Student: The target is the dehydratase FabZ from Dialister: MELNVEEIMEILPHRYPMLLVDKIIEMVPMKYAIGVKCVTMNEPFFQGHFPGHPVMPGALICEAMAQVGGVALQYPEENRGLIPMFTGMDHVRFRSPVLPGDQLVTKAVIKKIIGRMGKVHCECQAGGVHKAEADFLFYLMDPNDSPEKKEKEQEAQKK

The starting design is a 94-residue minibinder: SWAEFVLDVQPEDDDGDGRPFTFVVMVPGEGTEEERNEILRRVQRALSERELRRMARLARIFFESPDDGGYSEENLAQFRELQRLFFRFLQAVL

Computed backbone of the complex, before any changes:
């Protein structure tokens, strides 16, 4: 399935200047998504990174990749009340710089989900040139329903 | 504005390659050293150094466990512990 940015905004809470996915070009919810970010000279992060030499910061490349995974995770209605927190990274590789004019294409694959936690593998490219890859740890946070609360409720019910 | 909060944590009892686990959270702010230090103090009040190292170990176990299931009762208990520590960590950062 495909999603435009307005449909993505109904799913993700991110907004300008931190919404880093322009569209989804292919998705199977809870399995994978392929998303696009058009990187332009007008991006706010080029103001300071670096004068005269615009290059997309690695942290924001990772955030853009993670947001693609976030769409696949939050598309199901039962997950729309949860907040996908991408809070751990491993196997991070930056292969070549992301520059103005690049159309960054990210494939995010949900590798596993156990309870509220999961692992997403992301790879991105522009014009067929591999730009980055990473593994992300995510947590689907329900601000009203913590693991500690559930565990205490189960202990209380023993009596 | 948005900045990233990055914390590299050496897993406890790591008999692997010695590689830290990287925790990254996007937070509101300018990314100043003062803002980072404030977040770090909140994290240190919420989780001890041992708890942070434990969280990193458990995250590594989760990452390296098979993707297709078949988890032991020990692994499932570890994953529940990870969820509790992660929730406390995220509350402190945000």
């Amino acid at each position: 399935m495909e999603l435009n940015v307005e449909e993505i905004m109904e799913i993700l809470p991110h907004r300008y200047p931190m919404l880093l996915v322009d569209k989804i070009i292919e998705m199977v919810p809870m399995k994978y998504a392929i998303g696009v970010k058009c990187v332009t000279m007008n991006e706010p992060f080029f103001q300071g990174h670096f004068p005269g030499h615009p290059v997309m910061p690695g942290a924001l490349i990772c955030e853009a990749m993670a947001q693609v995974g976030g769409v696949a995770l939050q598309y199901p209605e039962e997950n729309r009340g949860l907040i996908p927190m991408f809070t751990g990274m491993d196997h991070v590789r930056f292969r070549s710089p992301v520059l103005p004019g690049d159309q960054l294409v990210t494939k995010a694959v949900i590798k596993k989900i156990i309870g509220r936690m999961g692992k997403v593998h992301c790879e991105c490219q522009a014009g067929g040139v591999h730009k980055a890859e990473a593994d992300f740890l995510f947590y689907l946070m329900d601000p009203n329903d913590s693991p500690e609360k559930k565990e205490k409720e189960q202990e209380a019910q023993k009596k | 504005s948005w900045a990233e909060f990055v914390l590299d944590v050496q897993p406890e009892d790591d008999d692997g390659d010695g590689r830290p686990f990287t925790f990254v959270v996007m937070v509101p702010g300018e990314g100043t050293e003062e803002e980072r230090n404030e977040i770090l103090r909140r994290v240190q009040r919420a989780l001890s150094e041992r708890e942070l190292r434990r969280m990193a170990r458990l995250a590594r176990i989760f990452f390296e466990s098979p993707d297709d299931g078949g988890y032991s009762e020990e692994n499932l208990a570890q994953f529940r512990e990870l969820q509790r520590l992660f929730f406390r960590f995220l509350q402190a950062v945000l």

Where do they meet?

Tutor: Mostly on the target's strands. The binder's second strand pairs with the backbone of target Thr87 and Met89, while its second and third helices cover a patch including target Ile114, Met117, Leu137 and Tyr139. Every structure and binding change here is computed, with nothing measured in a lab. Each mutant is compared with the template, the best design so far.

Student: Binder Phe86, in the third helix, rests on target Thr87, Leu137 and Tyr139. Does predicted binding rise after F86R?

Tutor: No, it is predicted to fall sharply, and the binder cannot be placed reliably. This largely nonpolar patch probably resists a buried charge.

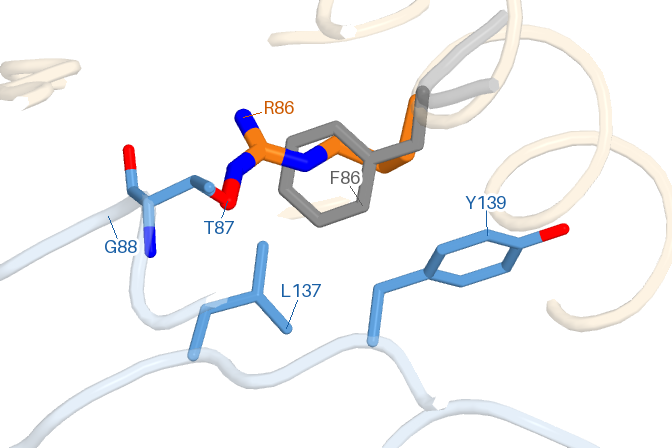
F86R, with the old side chain gray, the new one orange, and target Thr87, Leu137 and Tyr139 blue. Throughout, dashed lines are the polar contacts of just the one model drawn; the description keeps to bonds found in a majority of the models.

Student: Binder Phe62, in the second helix, touches target Lys112, Ile114, Met117, Gly118 and Leu137, and its backbone hydrogen-bonds to Lys112. Would F62G outcompete the template?

Tutor: No, it is expected to lose badly, with no dependable bound arrangement. Removing the ring likely leaves a cavity, and glycine may also loosen the helix.

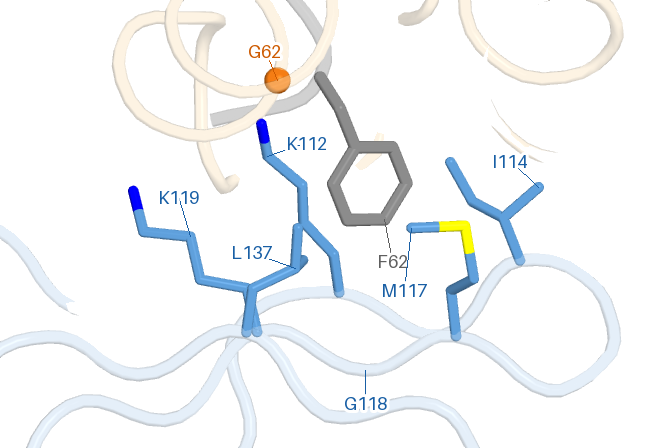
F62G among target Lys112, Ile114, Met117 and Leu137.

Student: Binder Leu82, in the third helix, leans on target Met117. Does L82R strengthen or weaken the complex?

Tutor: It weakens the modelled complex. Arginine finds no lasting partner, and the losses elsewhere include binder Thr22's backbone bond to target Met89 and binder Asp67's salt bridge to target Lys112. A charge here may shift how the binder sits.

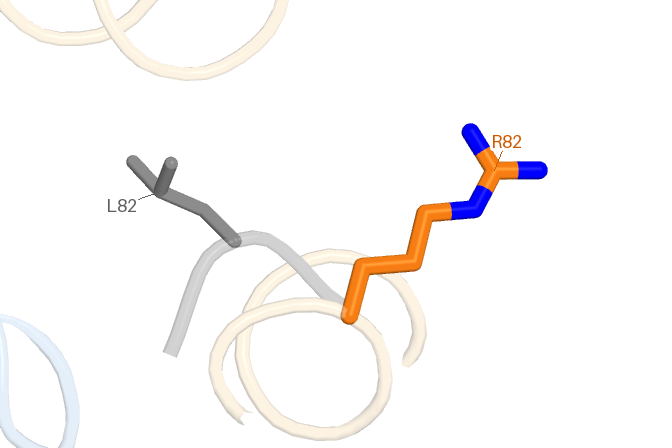
L82R, with the old binder laid onto the new pose and no target residue near enough to draw.

Student: Does binding rise if that leucine on target Met117 becomes methionine, L82M?

Tutor: No, the prediction stays flat. Methionine keeps target Met117 and reaches Leu137, so either nonpolar side chain seems adequate. Ties leave the template unchanged.

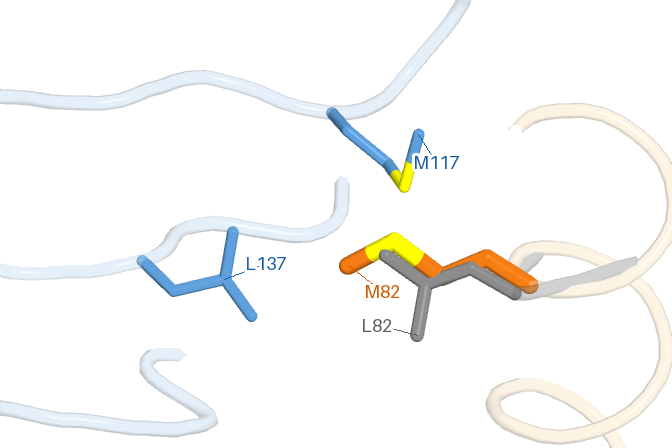
L82M beside target Met117 and Leu137.

Student: Binder Arg60, in the second helix, forms a salt bridge with target Asp90. Would R60I outcompete the template?

Tutor: No, it is predicted to lose heavily, and no trustworthy pose emerges. Isoleucine cannot pair with aspartate, which suggests that the charge pair helps position the binder.

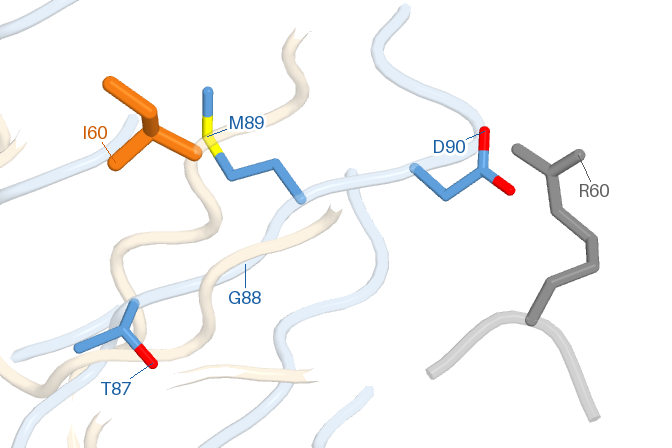
R60I laid onto the earlier design's pose, near target Thr87, Met89 and Asp90.

Student: Binder Trp2, in the first strand, touches target Met18. Does W2F strengthen or weaken the complex?

Tutor: Neither, by prediction. Phenylalanine meets the same methionine, so the smaller ring apparently suffices.

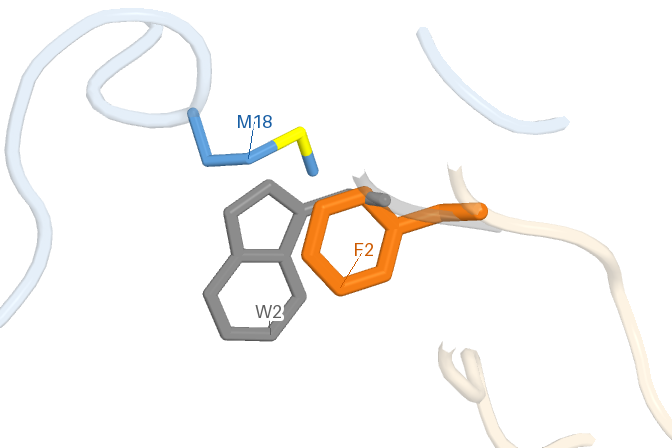
W2F next to target Met18.

Student: Binder Gln83, in the third helix, hydrogen-bonds to the backbone of target Arg116 and touches Met117 and Tyr139. Does binding rise after Q83N?

Tutor: No, computed binding stays level. The shorter asparagine retains only target Met117, so the hydrogen bond looks dispensable.

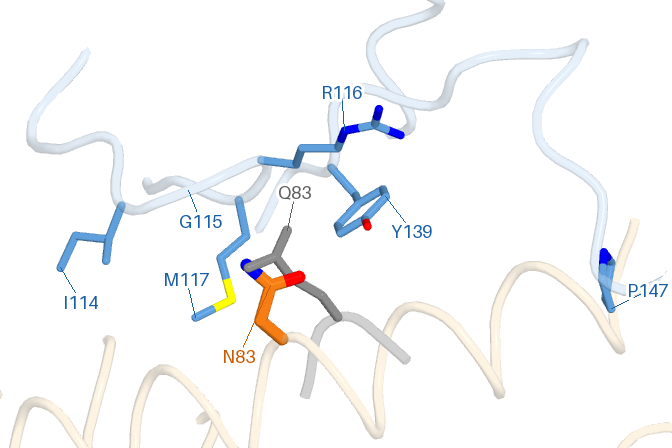
Q83N near target Arg116, Met117 and Tyr139.

Student: Binder Leu90, further along that helix, lies against target Thr87, Tyr139 and Met141. Would L90M outcompete the template?

Tutor: Plausibly not; the predictions are evenly matched. Methionine keeps target Thr87 and exchanges the other two for Met85, seemingly a fair trade in packing.

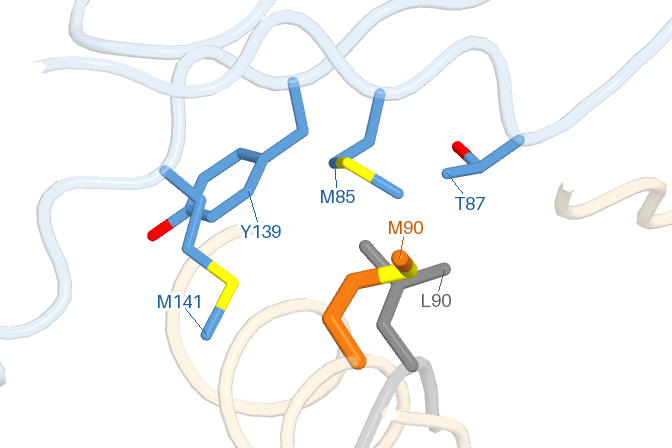
L90M with target Met85, Thr87, Tyr139 and Met141.

Student: The binder's Ala59, in the second helix, only grazes target Leu137. Does A59Y strengthen or weaken the complex?

Tutor: It is predicted to weaken it. Tyrosine settles against target Leu137, but binder Phe86 loses that contact, and binder Thr22 loses its backbone bond to target Met89. The large ring probably crowds its neighbours.

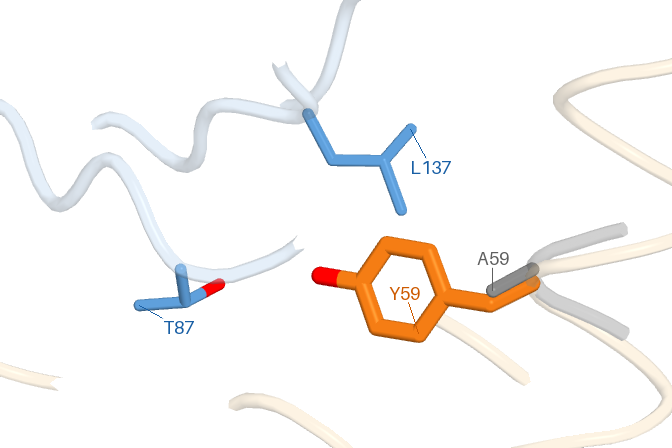
A59Y beside target Thr87 and Leu137.

Student: Binder Arg88, in the third helix, has no consistent contact with the target. Does binding rise after R88V?

Tutor: No, predicted binding is about the same. Valine finds no regular partner either, so this position likely contributes little to the interface.

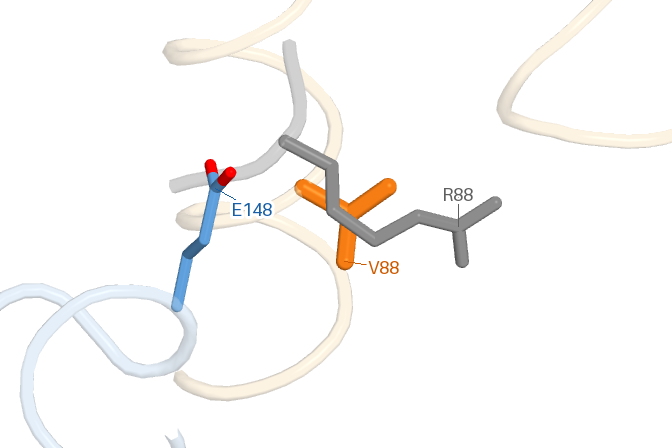
R88V with target Glu148.

Student: Its neighbour, binder Phe87, touches target Tyr139, Met141 and Pro147. Would F87L outcompete the template?

Tutor: Yes, it is predicted to, and this mutant replaces the start as the template. Leucine holds on to target Tyr139, and binder Gln91 gains a hydrogen bond to the backbone of target Asp145, though binder Trp2 leaves target Met18. Less bulk may let the end of the helix fit more comfortably.

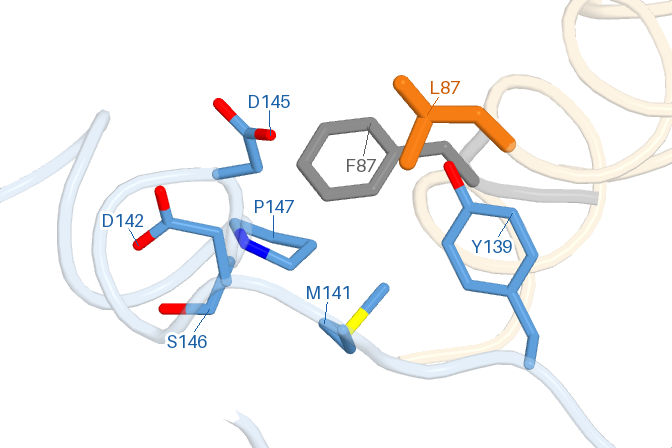
F87L near target Tyr139, Met141, Asp145 and Pro147.

Student: In this template, binder Gln83 bonds to target Arg116's backbone and touches Met117. Does Q83M strengthen or weaken the complex?

Tutor: It weakens the computed complex, although methionine reaches target Ile114, Met117 and Tyr139. The hydrogen bond disappears, but asparagine lost that without penalty, so the contacts don't explain the drop.

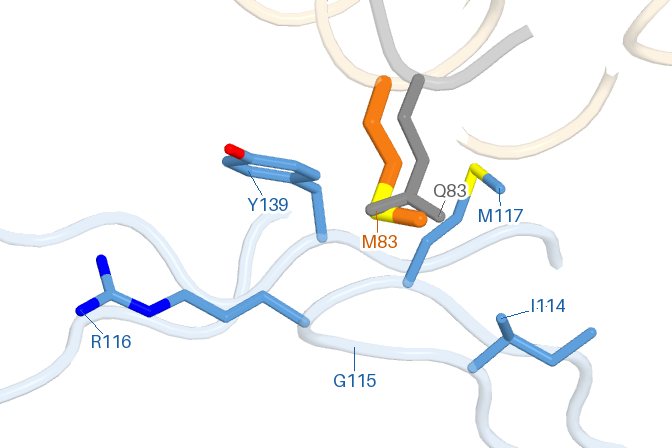
Q83M among target Ile114, Arg116, Met117 and Tyr139.

Student: Binder Tyr71, in a loop, covers target Ile114. Does binding rise after Y71R?

Tutor: No, predicted binding falls. Arginine makes no stable contact. Binder Asp67 trades its salt bridge with target Lys112 for one with Lys111, and binder Arg60 loses target Asp90. The ring on that isoleucine may have steadied the loop and its surroundings.

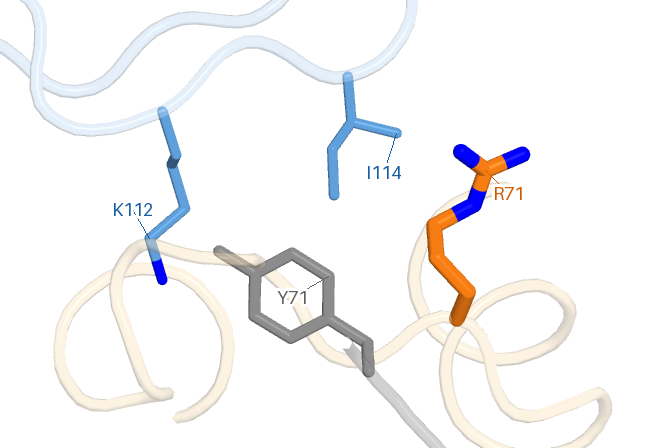
Y71R near target Lys112 and Ile114.

Student: Binder Phe63, in the second helix, touches target Asp90, Lys119, Asp135, Phe136 and Leu137, with a backbone hydrogen bond to Lys119. Would F63M outcompete the template?

Tutor: Yes, the prediction favors it, so F63M joins F87L in the template. Methionine keeps all those contacts except target Asp90, and binder Phe86 gains target Met117. A flexible chain may suit this partly charged surface better than a rigid ring, even though binder Glu64 now sits near the like-charged target Asp90.

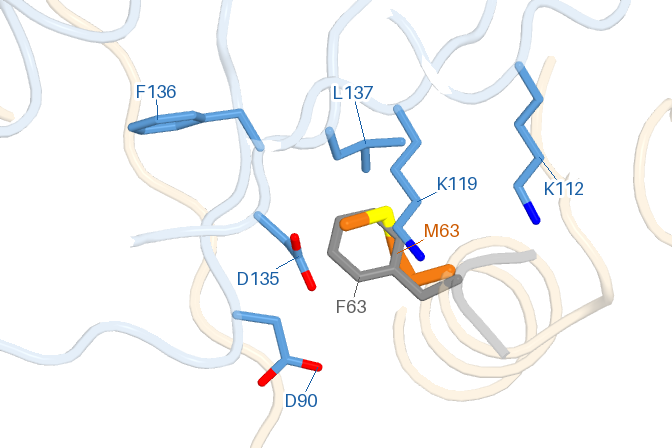
F63M against target Asp90, Lys119, Asp135 and Leu137.

Student: Binder Phe86 now touches target Thr87, Met117, Leu137 and Tyr139. Does F86L strengthen or weaken the complex?

Tutor: It greatly strengthens the predicted complex and is carried forward too. Leucine keeps all but target Thr87. Binder Trp2, Thr22 and Leu94 gain packing against target Met18, Met89 and Met141 respectively, while some other contacts lapse. Unlike arginine, leucine keeps the site nonpolar, and its smaller size probably lets the whole binder seat better.

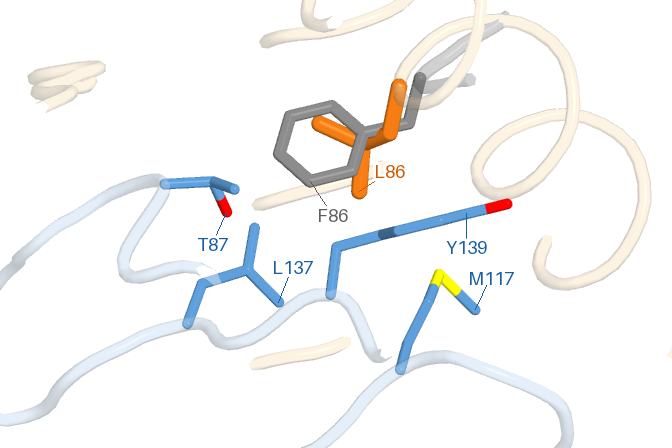
F86L with target Thr87, Met117, Leu137 and Tyr139.

Student: Binder Leu94, at the chain's end, lies on target Met85 and Met141. Does binding rise after L94Q?

Tutor: No, modelled binding stays flat, so leucine remains. Glutamine hydrogen-bonds to target Ser146, perhaps offsetting the lost packing.

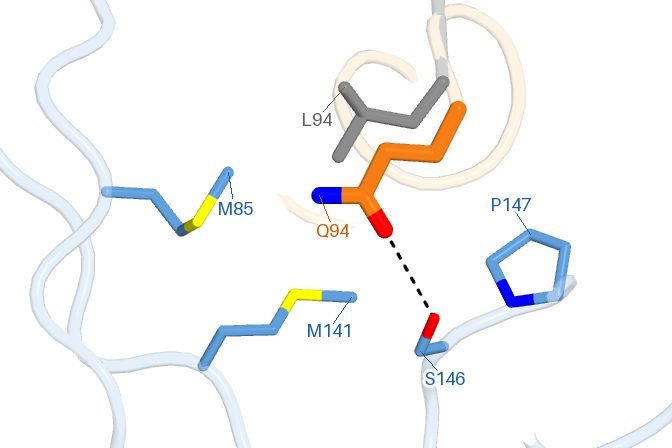
L94Q near target Met85, Met141 and Ser146.

Student: Binder Gln83 now touches target Arg116, Met117 and Tyr139, still bonding to Arg116's backbone. Would Q83E outcompete the template?

Tutor: Plausibly not; their predicted binding is similar. Glutamate makes the same contacts, and its charge seems to add little.

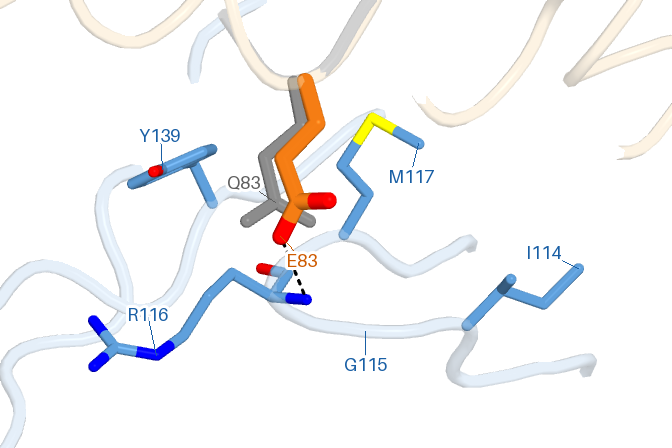
Q83E beside target Arg116, Met117 and Tyr139.

Student: And Q83G, which removes the side chain making those contacts: does it strengthen or weaken the complex?

Tutor: It is predicted to do neither. Glycine merely brushes target Met117 and Tyr139, which suggests that the surrounding binder residues carry this patch.

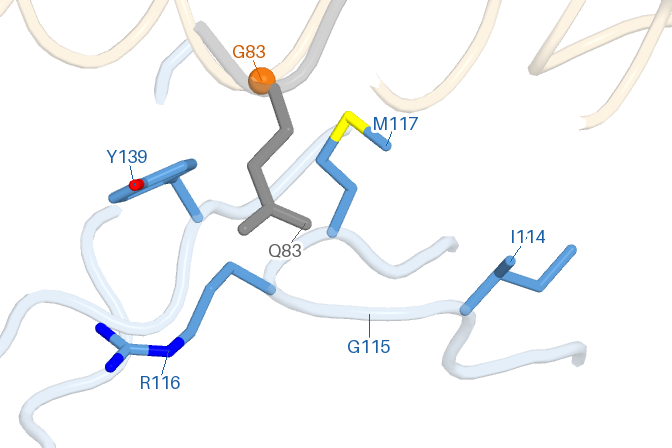
Q83G facing target Arg116, Met117 and Tyr139.

Student: Which design is best overall?

Tutor: The one carrying F63M, F86L and F87L, predicted to bind far better than the start: SWAEFVLDVQPEDDDGDGRPFTFVVMVPGEGTEEERNEILRRVQRALSERELRRMARLARIFMESPDDGGYSEENLAQFRELQRLLLRFLQAVL

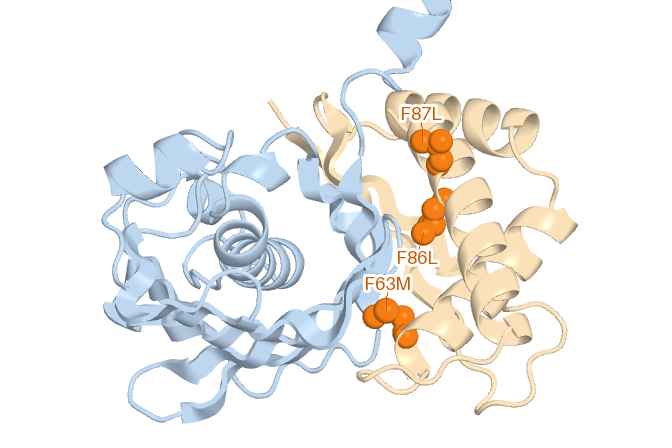
The final complex, with the target pale blue, the binder pale orange, and the side chains changed by F63M, F86L and F87L as orange spheres.

Student: So what does this target want from a binder?

Tutor: The predictions favor well-fitted nonpolar cover over target Ile114, Met117, Leu137 and Tyr139. On the binder, that means keeping Phe62 and Tyr71, leucine or methionine at 82, and using Met63, Leu86 and Leu87 in place of phenylalanines. They also favor keeping binder Arg60 paired with target Asp90, and the best design retains the backbone pairing of binder Thr22 and Val24 with target Met89 and Thr87.

Binder positions 2, 88, 90 and 94 tolerate the one mutation tried at each, and 83 accepts asparagine, glutamate or glycine, though methionine fares worse. The predictions argue against arginine at binder positions 71, 82 and 86, a bulky ring at 59, and stripping away either Phe62's ring or Arg60's charge.